Side-chain changes in a nanobody against a VbhA domain protein

How can a binder grip a surface where positive charges sit among greasy side chains? That is the problem posed by this largely helical site on the antitoxin VbhA domain-containing protein from Pseudomonadota, which mixes arginine and lysine with methionine, leucine and aromatic rings.

The target sequence: MRRTRFDAALDKRAHIKKCESDGNIADSTEVRMALMSRVKRGEITLEQAQAELKKIQRTAKKNGMKTRSQAWNEG

The starting nanobody: QVQLVETGGGLVQPGGSLRLSCTASGFDSDPYEDNWVRQAPGKGLEWLSGIDVLLGTTYYVDSVKGRFTISRDNAKNTLYLQMNSLQPDDTAVYFCARAPFSRRRDNPDDYYWGQGTQVTVSS

A model of the two together, with the target as the first chain:
């Protein structure tokens, strides 16, 4: 196969994961998992978690960081 | 037993729209990443769009950006692909695919796949 365009998407995801490993992603998988854990425990609503993530995304550049979307576009 | 089931395919005229659905069942945990992939007759798999694990950042290949929209309804455990401005070149079997979470590079052998739904764009 026959996965050439599919493989390109995997490469973009691998780039994101490398950027996260280097500590350069503000809205990382770890941040998202932490927010959803709080939703599961009832500490915040899903809407509150989404609002917090948007805030993190808006302030990423001030903190010297990228978003996952920016890393996707680079890879 | 896990399952992904696509629905919403069909025949549509050029310029038309369709919304595909993918309902997941039997999965016990997050996180995961959901994707739409298509296969045109006699062609290889083409990844189209994905939505991130938890709290939904979305991604698209350039050829569908602006025409296709991925979304997810977590309450219904259903992934959607809204397809607008369809053209004959969009004719394909459309699959949803779910990647289990990994901190490492994705292993496509670990992906879960639906059976696919046919989309045909023709006059």
């Amino acid at each position: 196969m026959r996965r050439t365009r599919f493989d390109a998407a995997l490469d973009k995801r691998a780039h994101i994961k490398k950027c996260e490993s280097d500590g350069n992603i503000a809205d990382s998988t770890e941040v998202r998992m932490a927010l959803m854990s709080r939703v599961k425990r009832g500490e915040i609503t899903l809407e509150q978690a989404q609002a917090e993530l948007k805030k993190i995304q808006r302030t990423a550049k001030k903190n010297g960081m990228k978003t996952r979307s920016q890393a996707w576009n680079e890879g | 037993q896990v399952q992904l089931v696509e629905t919403g395919g069909g025949l549509v005229q050029p310029g038309g729209s369709l919304r595909l659905s993918c309902t997941a069942s039997g999965f016990d945990s997050d996180p995961y990443e959901d994707n739409w992939v298509r296969q045109a007759p006699g062609k290889g798999l083409e990844w189209l769009s994905g939505i991130d694990v938890l709290l939904g950042t979305t991604y698209y290949v350039d050829s569908v950006k602006g025409r296709f929209t991925i979304s997810r309804d977590n309450a219904k455990n259903t992934l959607y692909l809204q397809m607008n401005s369809l053209q004959p070149d969009d004719t394909a079997v459309y699959f949803c695919a779910r990647a289990p979470f990994s901190r490492r590079r994705d292993n496509p052998d670990d992906y879960y796949w639906g059976q696919g739904t046919q989309v045909t764009v023709s006059s």

All structures and outcomes here come from computer prediction, and none has been confirmed by experiment. Residues are numbered sequentially along each chain, not by an antibody scheme. Every change is in the binder, whose binding loops are CDR1, CDR2 and CDR3, and each mutant is built on and compared with the current lead.

1. What do E33D in CDR1 and F101L in CDR3 do to the starting design? The mutant is predicted to bind better and becomes the current lead. The shorter Asp33 keeps a salt bridge to target Arg68 but gives up the one to Arg13, while Leu101 rests against target Thr29 and Met33 as phenylalanine did. The pose shifts, and the binder's framework Leu45 gains contact with target Arg3 and a backbone hydrogen bond to Asp7. The benefit may come from this reseating, and neither change can be credited alone.

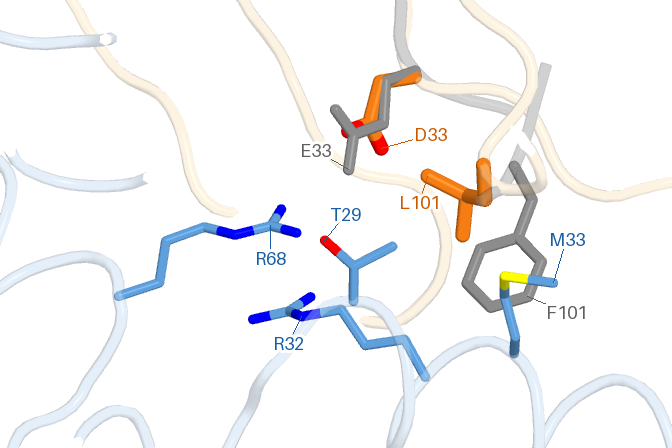
F101L and E33D near target Thr29, Met33 and Arg68, with the old binder laid onto the new pose; old side chains are gray, new ones orange and target residues blue. Each close-up shows one of several predicted models, with close polar atoms joined by dashes; a bond that most other predictions lack is treated as absent in the text.

2. How does P31E in CDR1 fare alongside D106S in CDR3? Predicted binding is far worse, and the lead stands. In the lead, Pro31 lies against target Met36, and Asp106 only grazes target Phe6 and Arg13. The mutant cannot be placed reliably, so its contacts are unknown. Trading a rigid, nonpolar ring for a flexible acid beside methionine is one plausible cost.

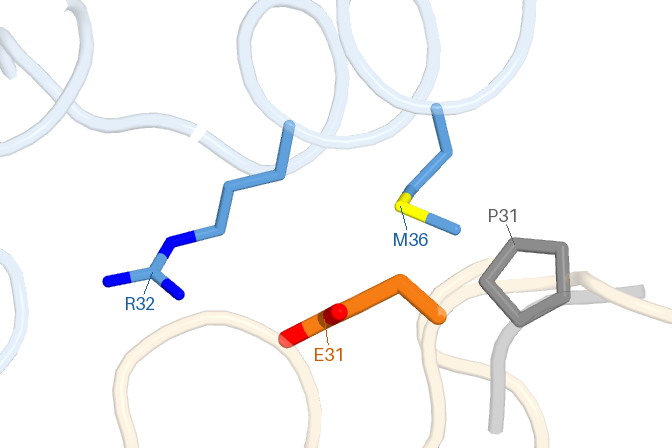
P31E beside target Arg32 and Met36.

3. What about S29D in CDR1 with R105K in CDR3? This pair is predicted to bind better, and both changes carry forward. Ser29 scarcely reached target Lys40, whereas Asp29 lies against it and forms a salt bridge. Binder Leu54 also gains contact with target Gln50. Position 105 has no lasting target contact before or after, so the new charge pair is the likelier cause, though it is not tested alone.

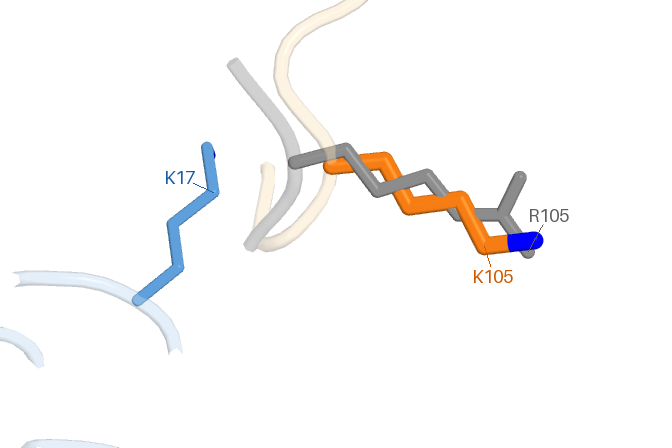
R105K with target Lys17.

4. What happens when CDR3 takes L101Y and R104Q? The mutant is predicted to bind far worse and is set aside. Tyr101 keeps leucine's contacts with target Thr29 and Met33 and hydrogen bonds to Arg68, but leaves Arg32. Binder Asp106 loses its salt bridge to target Arg13, while position 104 has no steady partner in either form. The larger ring may disturb the loop by more than its hydrogen bond repays.

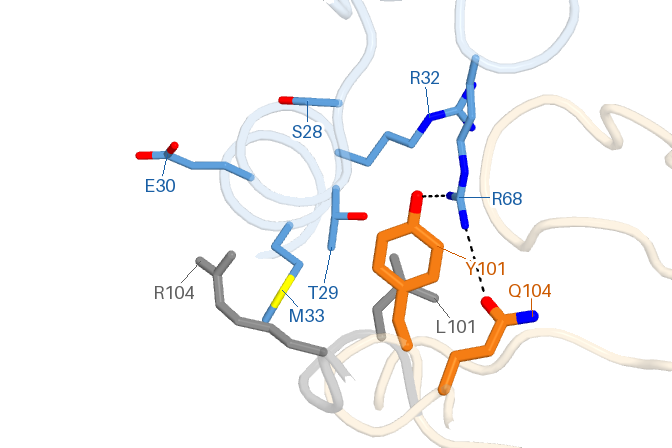
L101Y and R104Q with target Thr29, Arg32, Met33 and Arg68.

5. How does the lead respond to D30P in CDR1 and L55T in CDR2? It is predicted to bind far worse with them, so neither is kept. Pro30 only brushes target Met36, and in a shifted pose the salt bridges from binder positions 29 and 30 to target Lys40 vanish. Leu55 covered target Gln50, Leu53 and Lys54, but the smaller threonine reaches only Leu53. Lost charge pairing and lost packing could both contribute.

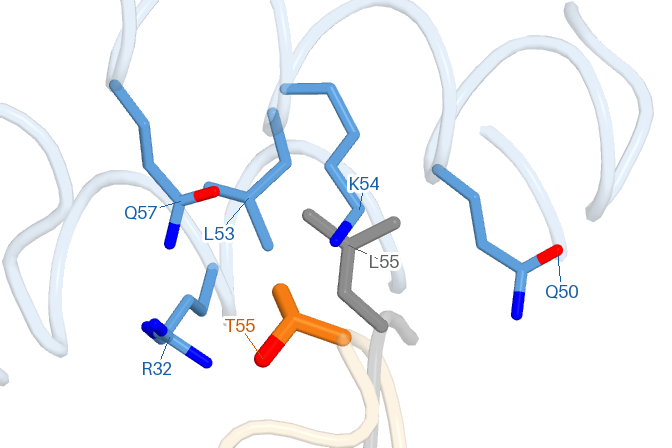
L55T beside target Gln50, Leu53 and Lys54.

6. What follows from V53T in CDR2 and D106I in CDR3? Modelled binding is far worse, leaving the lead in place. Val53 touched target Met36 and hydrogen bonded through its backbone to Arg32, and Thr53 holds neither. Ile106 lies against target Arg13 and Lys17 but cannot replace aspartate's salt bridge to Arg13. The pose shifts, perhaps because a polar group replaces a greasy contact and a greasy group now faces charges.

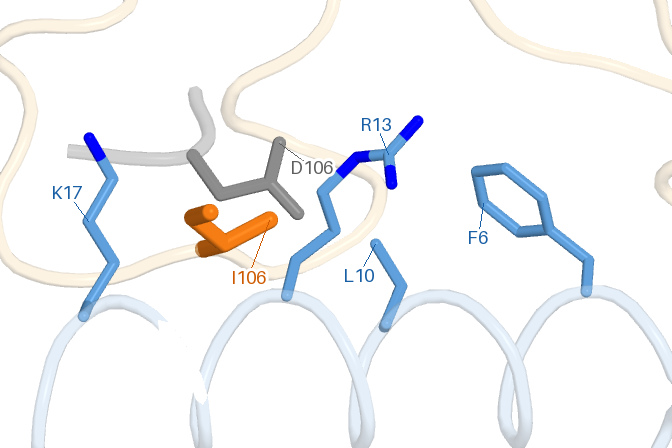
D106I among target Phe6, Leu10, Arg13 and Lys17.

7. Where do L55E in CDR2 and S102G in CDR3 leave the design? It is predicted to bind far worse, and both changes are dropped. No dependable pose emerges. In the lead, Leu55 lies along target Gln50, Leu53 and Lys54, while Ser102 just skims target Met33. An acid may be a poor substitute for that packing even near a lysine, and glycine may loosen CDR3.

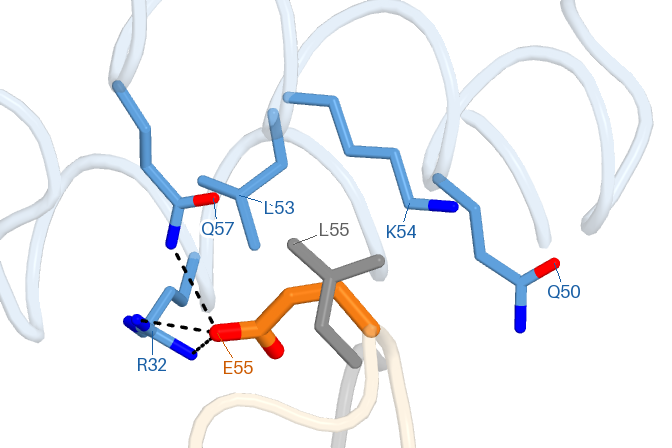
L55E with target Gln50, Leu53 and Lys54.

8. What is the effect of L54H in CDR2 with P108W in CDR3? The mutant is predicted to bind far worse than the lead, which stays. Leu54 nestled among target Arg32, Leu35, Met36, Ala49, Gln50 and Leu53, whereas the more polar His54 touches Met33 and Met36, with a backbone hydrogen bond to Arg32. Trp108 meets target Phe6 and Leu10 but abandons proline's contacts with Arg3, Thr4 and Arg5. The pose moves and CDR1 loses its salt bridges to target Lys40, suggesting that one or both new rings fit poorly.

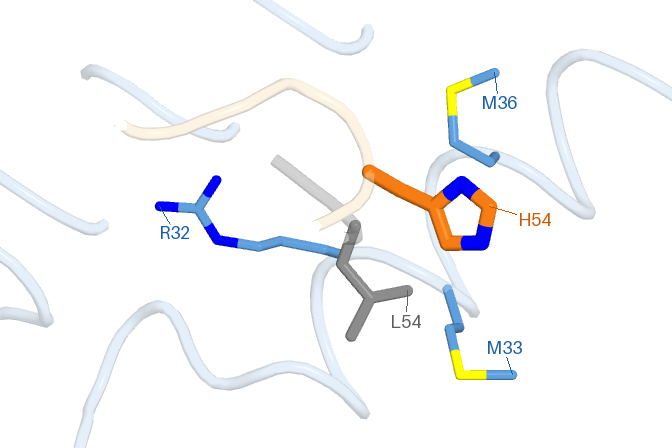
L54H near target Arg32, Met33 and Met36, with the old binder laid onto the new pose.

9. What comes of D29Y in CDR1 and R104D in CDR3? The result is predicted to bind better and takes over as the current lead. Tyr29 exchanges the salt bridge to target Lys40 for packing against Val39 and Lys40. Asp104 lightly touches target Lys17, where arginine had no steady contact. As the pose shifts, binder Asp33 pairs with target Arg13, and binder Pro31 moves onto target Arg32 and Met33, though binder Asp30 loses its salt bridge. Broader packing and less positive charge near a basic target may both help.

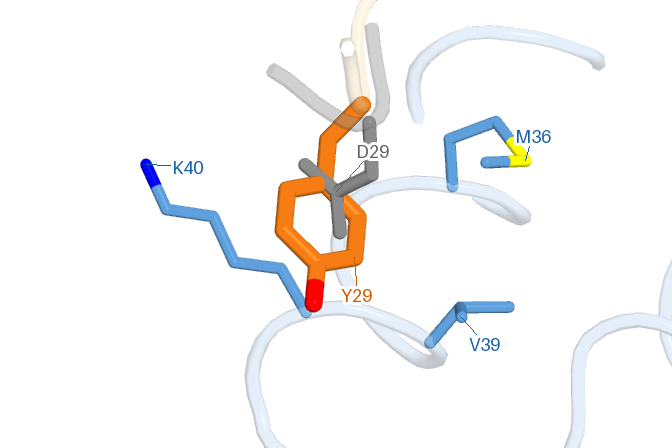
D29Y near target Met36, Val39 and Lys40, with the old binder laid onto the new pose.

10. How do P108Q and Y111Q, both in CDR3, compare with this lead? The mutant is predicted to bind worse and is not kept. Pro108 sat against target Arg3, Phe6 and Leu10, while Tyr111 lay on target Phe6 and hydrogen bonded to Arg13. Gln108 finds no stable partner, Gln111 hardly reaches Phe6, and binder Asp106 also parts from target Arg13. Flexible amides seem to cover this nonpolar patch less well than rings.

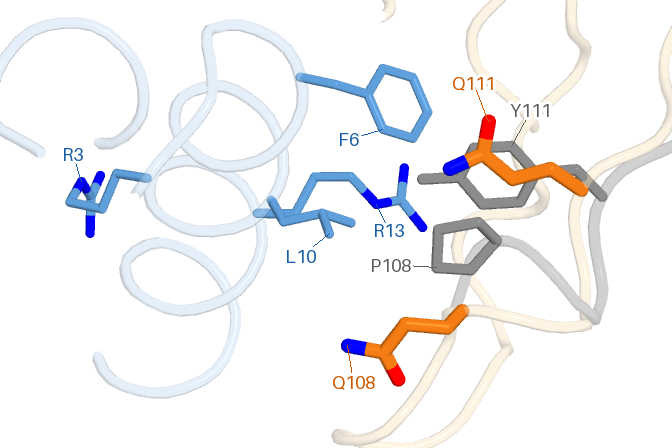
P108Q and Y111Q beside target Arg3, Phe6, Leu10 and Arg13.

11. What if Y29F in CDR1 is combined with L55D in CDR2? Computed binding is far worse, and the lead is unchanged. In a shifted pose, Phe29 leaves target Val39 and Lys40 for Met36. Asp55 still touches target Leu53 and gains a salt bridge to Arg32 and a hydrogen bond to Gln57, but it sits close to target Asp27. That repulsion may add to the cost of losing leucine, although the missing hydroxyl at position 29 could also matter.

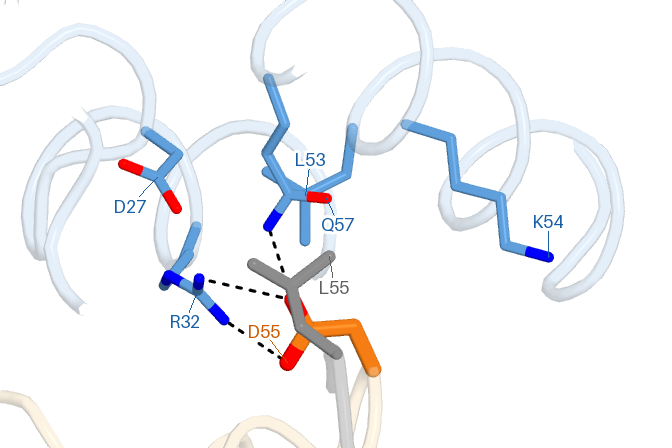
L55D among target Asp27, Arg32, Leu53 and Gln57.

12. How does N35W in CDR1 work with L54K in CDR2? This mutant is predicted to bind far worse and is discarded. It has no trustworthy pose, so only the lead offers clues. There Asn35 hydrogen bonds to target Arg13, and Leu54 fits against target Arg32, Met36 and Leu53. Tryptophan may crowd the first spot, while lysine would bring positive charge beside an arginine in the second.

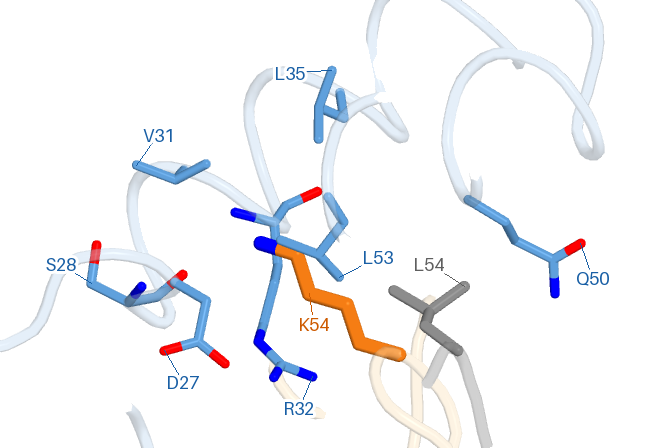
L54K near target Arg32, Leu35, Gln50 and Leu53, with the mutant laid onto the earlier design's pose.

13. What does L101Y do when its CDR3 partner is D109L? Binding is predicted to be far worse, so the lead holds. Leu101 had touched target Arg68 and made a backbone hydrogen bond to Lys17, and Asp109 had formed a salt bridge with target Arg3, which leucine cannot do. The mutant's placement is too uncertain to read contacts from. Tyr101 again accompanies a loss, but again with another change that could be responsible.

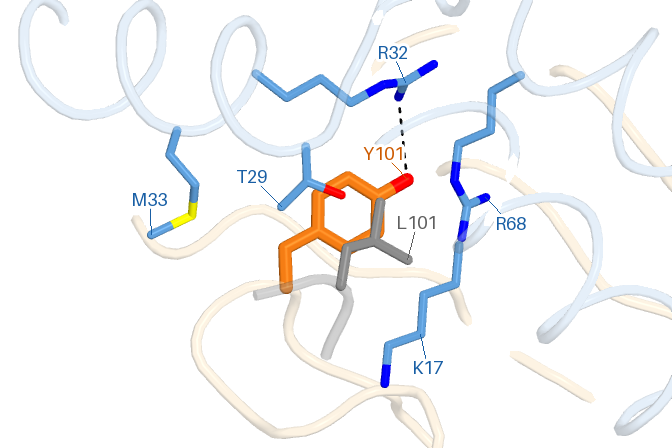
L101Y with target Lys17, Met33 and Arg68.

14. What do D30S in CDR1 and D52E in CDR2 bring? The pair is predicted to bind far worse and is left behind. Ser30 hydrogen bonds to target Lys40, where Asp30 had no lasting contact, and Glu52 keeps the salt bridge to target Arg32 while adding one to Arg68. These local gains do not explain the result. The cost may lie in the shifted pose, which separates binder Pro31 from target Arg32 and Met33, and binder Asp33 from target Arg13.

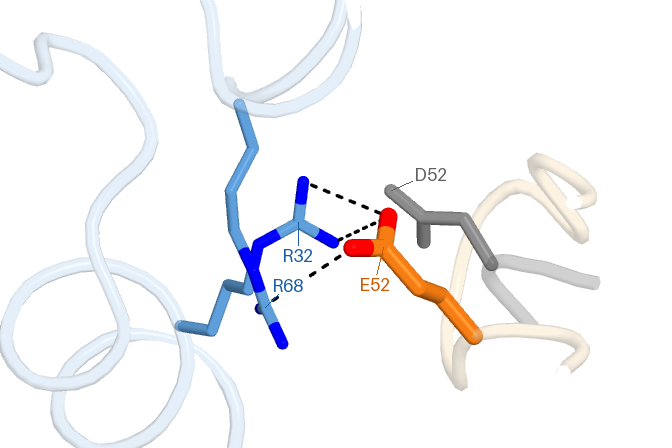
D52E with target Arg32 and Arg68.

15. How do L55S in CDR2 and R103Y in CDR3 turn out? Expected binding is far worse, and neither change is retained. Ser55 keeps leucine's contact with target Leu53 but not Lys54, and Tyr103 loses the backbone hydrogen bond that Arg103 made to target Lys17. Binder Asn35 and Asp106 also let go of target Arg13. As with the other replacements at position 55, reduced nonpolar surface is a plausible contributor.

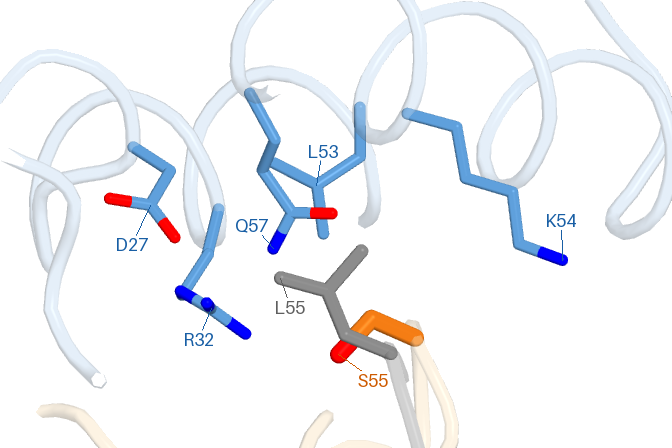
L55S beside target Leu53 and Lys54.

16. What results from D30L in CDR1 with T57H in CDR2? The mutant is predicted to bind far worse, and the lead remains. Leu30 finds target Met36, where aspartate had no steady partner, and His57 hydrogen bonds to target Gln57, which threonine only grazed. The new contacts do not account for the drop, but the change of pose may: binder Pro31 again leaves target Arg32 and Met33, and binder Asp33 loses target Arg13.

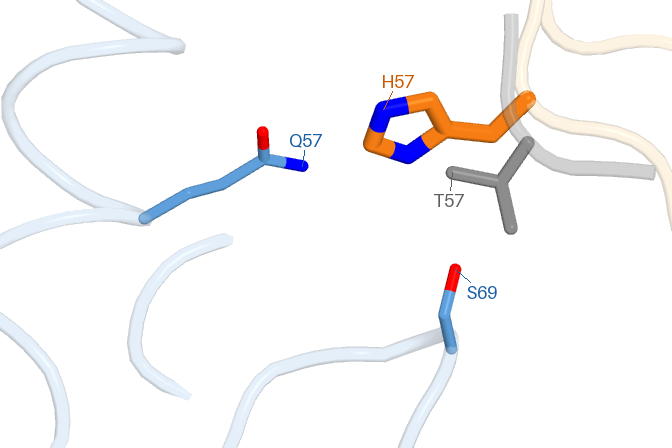
T57H near target Gln57 and Ser69.

The best design overall is mutant 9, which is predicted to bind far better than the start and has a confidently modelled interface. It carries S29Y (by way of aspartate), E33D, F101L, R104D and R105K.

Its sequence: QVQLVETGGGLVQPGGSLRLSCTASGFDYDPYDDNWVRQAPGKGLEWLSGIDVLLGTTYYVDSVKGRFTISRDNAKNTLYLQMNSLQPDDTAVYFCARAPLSRDKDNPDDYYWGQGTQVTVSS

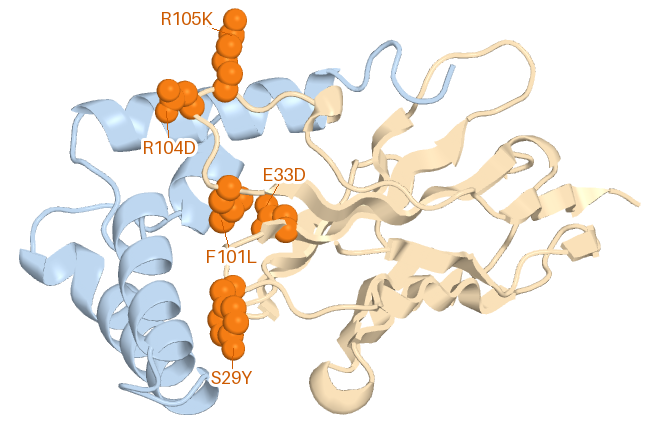
The whole final complex, with the target pale blue, the binder pale orange and side chains that differ from the start as orange spheres.

What does this target want from a binder? The predictions favor short acids facing its arginines: binder Asp33 with target Arg13 and Arg68, Asp52 with Arg32, Asp106 with Arg13, and Asp109 with Arg3. Binder Asn35 and Tyr111 add hydrogen bonds to target Arg13.

They also favor nonpolar cover between those charges. Binder Val37, Leu45, Trp47, Pro108, Tyr111 and Trp113 gather around target Phe6, and binder Trp47 and Tyr59 meet target Trp72. Binder Leu54 and Leu55 lie against target Leu53, binder Pro31 against target Arg32 and Met33, and binder Tyr29 against target Val39 and Lys40.

The predictions argue against polar or charged replacements at binder positions 54 and 55, tyrosine at 101, and removal of Asp106 or Pro108, although changes came in pairs and each lesson is an inference. They also favor judging a new salt bridge or hydrogen bond by what happens to the rest of the interface.